# Side-chain replacements in an antibody Fv modelled against a *Dialister* DUF739 family protein

Target, a DUF739 family protein from *Dialister* (residues unprefixed): MRGKERPKFKYDYLRGFIRENFETLANYASFLGISPSTLNDRLNGNTSFTQDDIYKTANFALDRKLTAAEVDLLFFNF

Starting Fv (heavy chain H: and light chain L:, each numbered sequentially): VH: QVQLQESGPGLVKPSETLSLTCTVSGYSNDEYAIYGWIRQPPGKGLEWIGSIYFGSFTRYNPSLKTRVTISVDTSKNQFSLKLSSVTAADTAVYYCARTTYDDIDVWSDHGKLSSIWGQGTMVTVSS VL: QSALTQPPSASGSPGQSVTISCTGTSSDVGGYGHVSWYQQHPGKAPKLMIYEDSKRPSGVPDRFSGSKSGNTASLTVSGLQAEDEADYYCSSRFSGLLRVFGGGTKLTVL

All structures and binding outcomes described here were computed, and none was tested by experiment.

## 1. H:I34L, H:F54N and L:G33R

Combining H:I34L, H:F54N and L:G33R was predicted to impair binding severely relative to the starting Fv, which remained the running best. H:Ile34 in CDR-H1 had packed against Phe60, H:Phe54 in CDR-H2 against Phe31, Lys56 and Phe60, and L:Gly33 had only grazed Asp63. The design yielded no reliable pose, and the loss could not be assigned to one replacement.

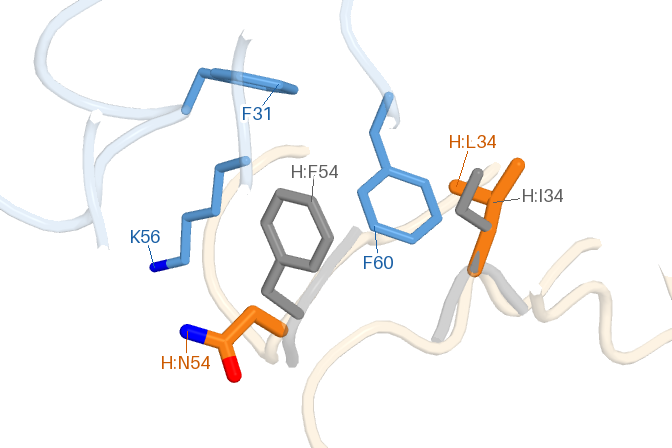
H:F54N and H:I34L laid onto the earlier pose beside Phe31, Lys56 and Phe60, with old side chains gray, new ones orange and target residues blue. Only one of the repeated predictions is pictured each time, with dashes for its possible hydrogen bonds; the text follows the consensus of the predictions, so the two can differ.

## 2. H:F54N and H:V106P

Pairing H:F54N with H:V106P was expected to reduce affinity sharply, and neither was kept. H:Val106 in CDR-H3 had rested on Tyr55, so both replacements altered hydrophobic contacts with the helical surface around Tyr55 and Phe60. The complex could not be modelled with confidence, leaving their separate effects unresolved.

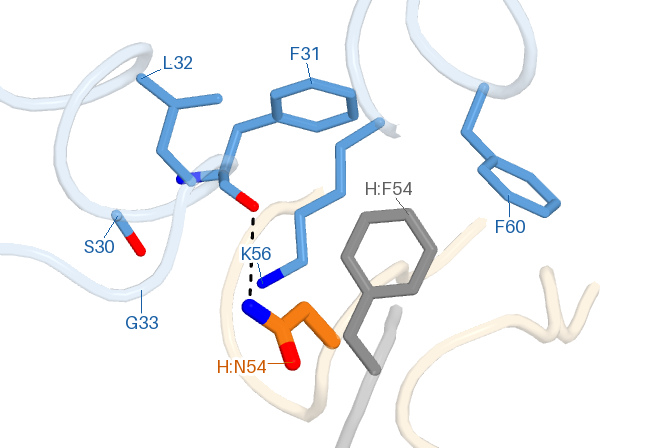
H:F54N with target residues including Phe31, Lys56 and Phe60.

## 3. H:Y53R and L:Y32F

The design carrying H:Y53R and L:Y32F was predicted to impair binding and was set aside. H:Tyr53 had packed on Phe31, while L:Tyr32 in CDR-L1 had lain against Glu20 and hydrogen-bonded to it. No dependable pose emerged. A charge beside an aromatic patch or the missing hydroxyl could each have contributed.

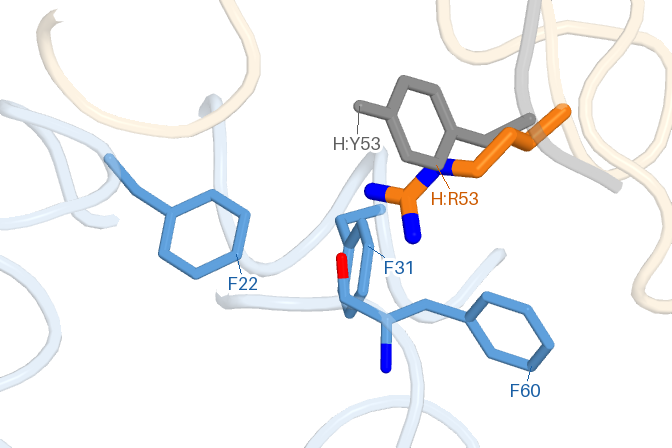
H:Y53R laid onto the earlier pose near Phe22, Phe31 and Phe60.

## 4. H:F54N

On its own, H:F54N was predicted to impair binding severely, so phenylalanine was retained. Again there was no trustworthy pose. A small polar amide probably could not replace a ring that packed against Phe31, Lys56 and Phe60 together. This replacement alone was sufficient to account for the large losses in designs 1 and 2, which therefore said little about its companions.

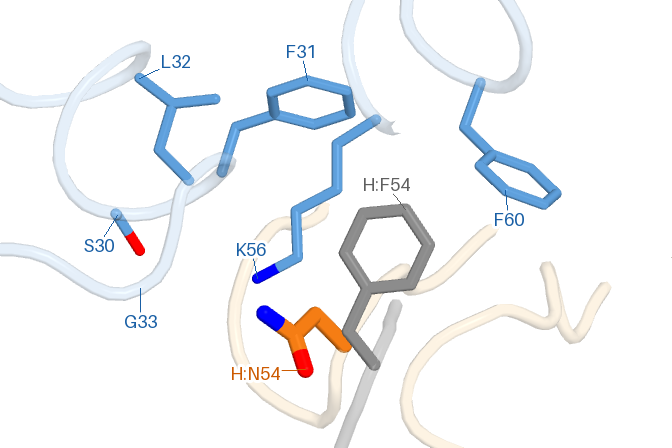
H:F54N amid Ser30, Phe31, Leu32, Gly33, Lys56 and Phe60.

## 5. H:T99R, H:I104L and L:S95K

Together, H:T99R, H:I104L and L:S95K were expected to enhance affinity, and this design became the running best. In CDR-H3, H:Thr99 had made no stable contact, whereas arginine just reached Phe60 and Asp63. H:Leu104 packed on Tyr55, which isoleucine had only brushed. In CDR-L3, L:Lys95 remained as marginal to Glu23 as serine had been. Closer packing and positive charge near acidic residues were both plausible contributors, but neither was isolated.

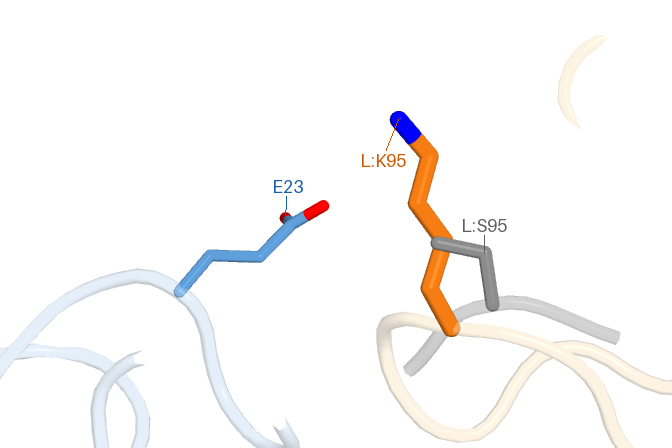
L:S95K near Glu23.

## 6. H:I34L and L:L97Q

A reduction in affinity was expected from H:I34L with L:L97Q, and both were discarded. Leucine at H:34 lost the packing of isoleucine on Phe60. L:Gln97 in CDR-L3 preserved the contact with Phe22 and added hydrogen bonds to the backbone of Asn21 and Ala61. Elsewhere, H:Tyr101 left Phe60 and L:Tyr32 lost its hydrogen bond to Glu20. The new polar bonds apparently did not compensate for these losses.

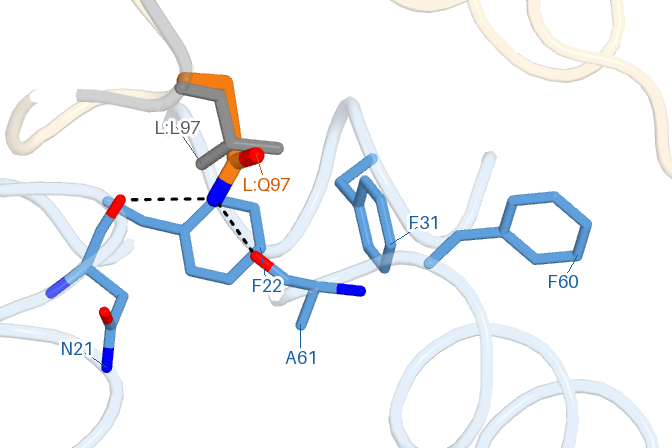
L:L97Q among Asn21, Phe22, Phe31, Phe60 and Ala61.

## 7. H:I34V and L:Y32Q

H:I34V and L:Y32Q left predicted binding essentially unchanged, and the running best stood. Valine, β-branched like isoleucine, maintained the packing on Phe60, which H:Tyr53 now also contacted. L:Gln32 gave up the interactions with Glu20 and merely skimmed Leu62 and Arg64. The Glu20 contact thus appeared dispensable, unless the added packing had offset its loss.

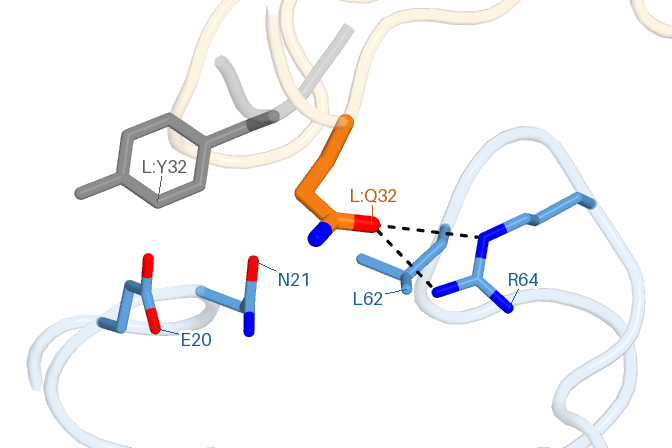
L:Y32Q with Glu20, Asn21, Leu62 and Arg64.

## 8. H:Y32N and H:D103P

Introducing H:Y32N and H:D103P was predicted to impair binding greatly, and neither was carried forward. H:Tyr32 in CDR-H1 had hydrogen-bonded to Asp52 and packed against Asp52, Tyr55, Lys56 and Phe60, whereas H:Asp103 had made only glancing contact with Tyr55 and Lys65. The design could not be placed reliably on the target. Removal of the well-packed ring was the likelier cause, although proline might also have distorted CDR-H3.

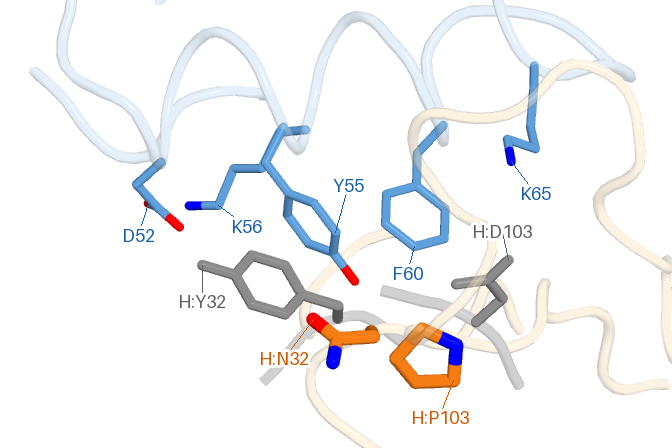
H:Y32N and H:D103P with Asp52, Tyr55, Lys56, Phe60 and Lys65.

## 9. H:R59Q, H:D103S and L:Y32N

With H:R59Q, H:D103S and L:Y32N, expected affinity stayed about level, and the running best was retained. The Fv nevertheless adopted a different pose. H:Arg59 in CDR-H2 had lightly touched Glu23 and Asn27, while glutamine hydrogen-bonded to Asn21 and packed on Leu62. H:Ser103 exchanged the fringe of Tyr55 and Lys65 for a backbone hydrogen bond with Arg19, and L:Asn32 exchanged Glu20 for one with Asn27. These contacts said little about tolerance in the original pose.

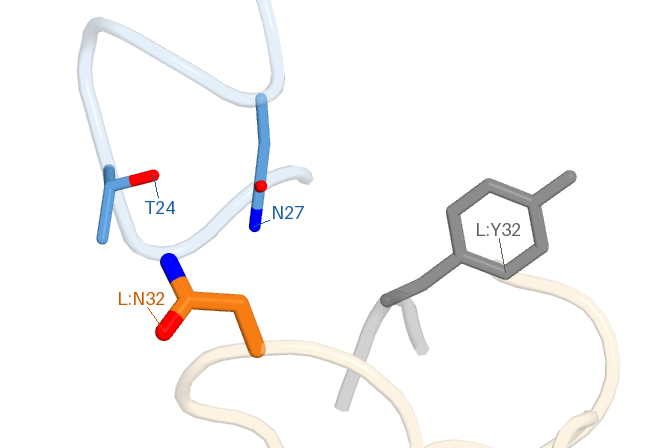
L:Y32N near Thr24 and Asn27, with the previous binder laid onto the new pose.

## 10. H:S56T

The single replacement H:S56T was predicted to improve binding and entered the running best. Serine at this CDR-H2 position had scarcely reached Ser30. Threonine formed hydrogen bonds with Ser30, involving the backbone of each partner, and packed on Gly33 in the adjoining loop. Its extra methyl group probably fitted against the glycine, while β-branching may have steadied the hydrogen-bonding geometry.

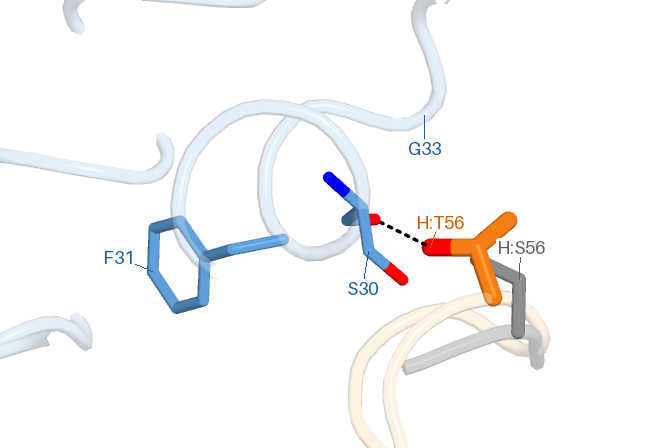
H:S56T beside Ser30, Phe31 and Gly33.

## 11. H:Y53F and H:V106P

H:Y53F with H:V106P was expected to enhance affinity, and both were carried forward. H:Phe53 packed on Phe31 as tyrosine had, and H:Pro106 took over the contact of valine with Tyr55. The gains appeared elsewhere: H:Asp103 formed a salt bridge with Lys65, and L:Leu97 packed on Asn21. Proline may have stiffened CDR-H3 favorably, and phenylalanine may have better suited a nonpolar neighborhood, but their contributions were not separated.

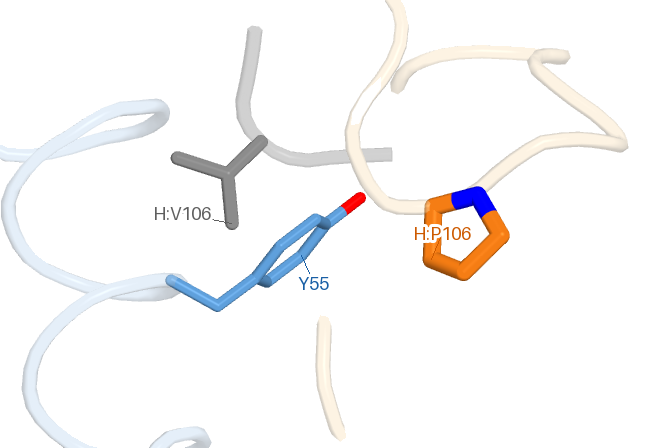
H:V106P against Tyr55, with the previous binder laid onto the new pose.

## 12. H:R59N and L:Y32S

A steep fall in affinity was expected for H:R59N with L:Y32S, so the running best stood. In that design, H:Arg59 formed a salt bridge with Glu23 and L:Tyr32 packed on Glu20. Here the pose changed, leaving H:Asn59 at the edge of Leu62 and Asp63 and L:Ser32 in a backbone hydrogen bond with Asn27. Design 9 had also changed both positions and shifted, suggesting that they helped set the orientation, but the contacts did not explain why only this design suffered.

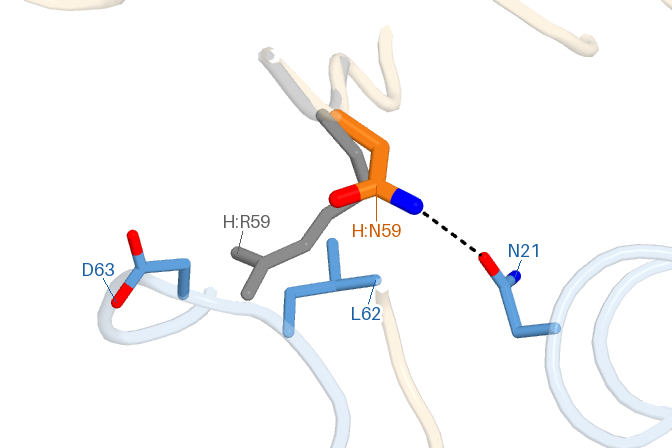
H:R59N near Asn21, Leu62 and Asp63, with the previous binder laid onto the new pose.

## 13. H:F57Y and H:W107Y

The aromatic replacements H:F57Y and H:W107Y were predicted to impair binding substantially and were dropped. H:Tyr57 in CDR-H2 packed on Phe22, Asn27, Ser30 and Phe31, just as phenylalanine had. H:Tyr107 reached Ala68, whereas tryptophan had no persistent contact in the running best. The salt bridge from H:Asp103 to Lys65 and the packing of L:Leu97 on Asn21 both disappeared, although the local contacts offered no clear reason for so large a decline.

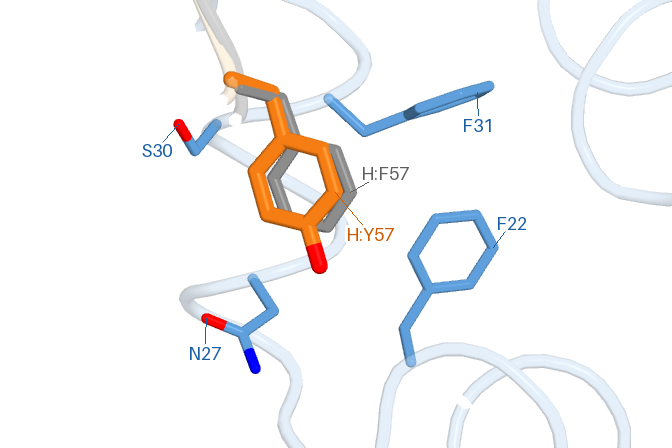
H:F57Y against Phe22, Asn27, Ser30 and Phe31.

## 14. H:E31N, H:F57Y and H:G111S

Combining H:E31N, H:F57Y and H:G111S was expected to reduce affinity, and none was adopted. H:Asn31 removed a like-charge pairing with Asp52 but made no lasting contact. H:Ser111 hydrogen-bonded to Lys65, which glycine had barely approached. H:Tyr57 again preserved its packing, and the same H:Asp103 and L:Leu97 contacts were lost as in design 13. This recurrence suggested that the added hydroxyl disturbed the fit, although H:F57Y was never examined alone.

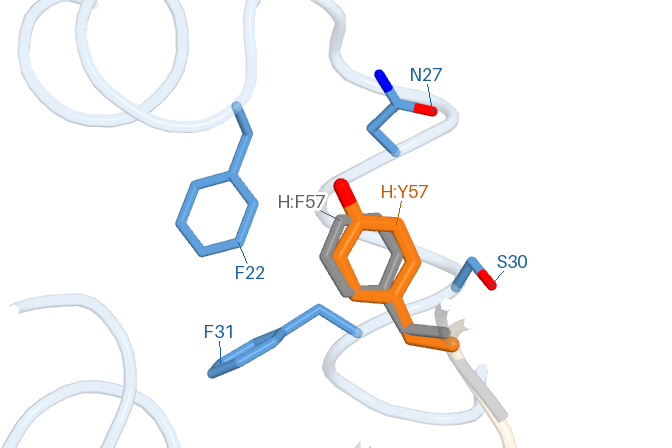
H:F57Y with Phe22, Asn27, Ser30 and Phe31.

## 15. H:I34L and H:D109R

H:I34L together with H:D109R was predicted to impair binding, leaving the running best unchanged. Leucine once more failed to hold Phe60. In CDR-H3, H:Asp109 had lacked a stable partner, and arginine only grazed Leu66, Thr67 and Ala68, while L:Leu97 lost Asn21. The contrast between leucine and valine at H:34 suggested that β-branching mattered there, though neither was examined alone.

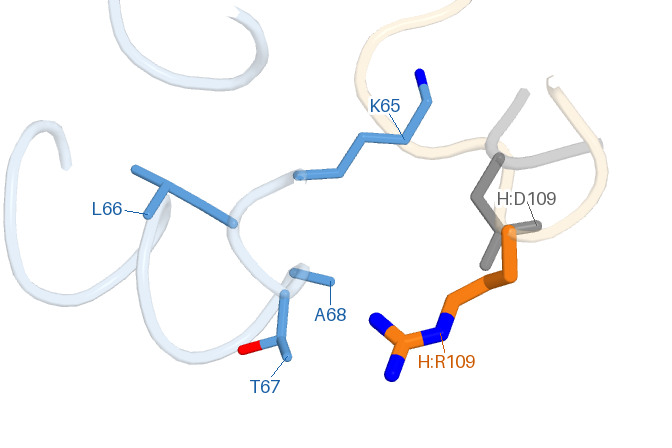
H:D109R near Lys65, Leu66, Thr67 and Ala68.

## The final design and the preferences of the target

The best design overall was design 11, which carried H:Y53F, H:S56T, H:T99R, H:I104L, H:V106P and L:S95K and was predicted to improve binding greatly over the starting Fv.

Final sequence: VH: QVQLQESGPGLVKPSETLSLTCTVSGYSNDEYAIYGWIRQPPGKGLEWIGSIFFGTFTRYNPSLKTRVTISVDTSKNQFSLKLSSVTAADTAVYYCARRTYDDLDPWSDHGKLSSIWGQGTMVTVSS VL: QSALTQPPSASGSPGQSVTISCTGTSSDVGGYGHVSWYQQHPGKAPKLMIYEDSKRPSGVPDRFSGSKSGNTASLTVSGLQAEDEADYYCSSRFKGLLRVFGGGTKLTVL

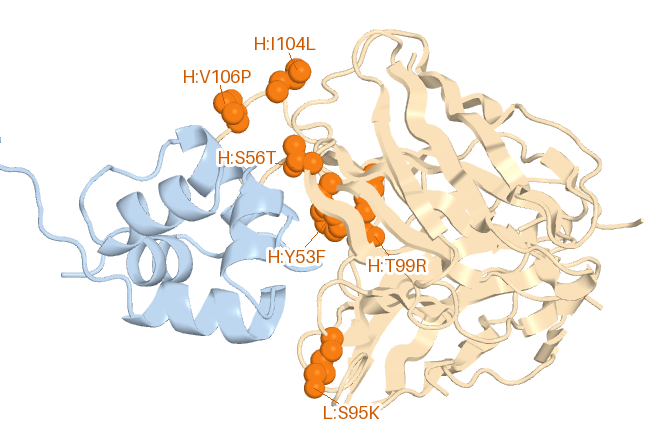
The final complex, with the target pale blue, the binder pale orange and the side chains that differ from the start as orange spheres.

The confidently modelled interface centered on the helical surface bearing Phe22, Phe31, Tyr55 and Phe60. Here the predictions favored aromatic rings at H:32, H:53, H:54 and H:57, with the clearest evidence for H:Phe54. They also favored a β-branched hydrophobic residue at H:34 against Phe60, threonine at H:56 against Ser30 and Gly33, and a compact nonpolar residue such as proline at H:106 on Tyr55. L:Leu97 added packing on Asn21, Phe22 and Ala61.

The target's loops were met by complementary charges: H:Arg59 for Glu23, H:Arg99 and L:Arg99 for Asp63, and H:Asp103 for Lys65. The individual worth of these salt bridges was not established.

The predictions argued most firmly against asparagine at H:54. More tentatively, since these came only in combinations, they disfavored asparagine at H:32, leucine at H:34, arginine at H:53, tyrosine at H:57, and trading hydrophobic packing around Phe60 for new hydrogen bonds.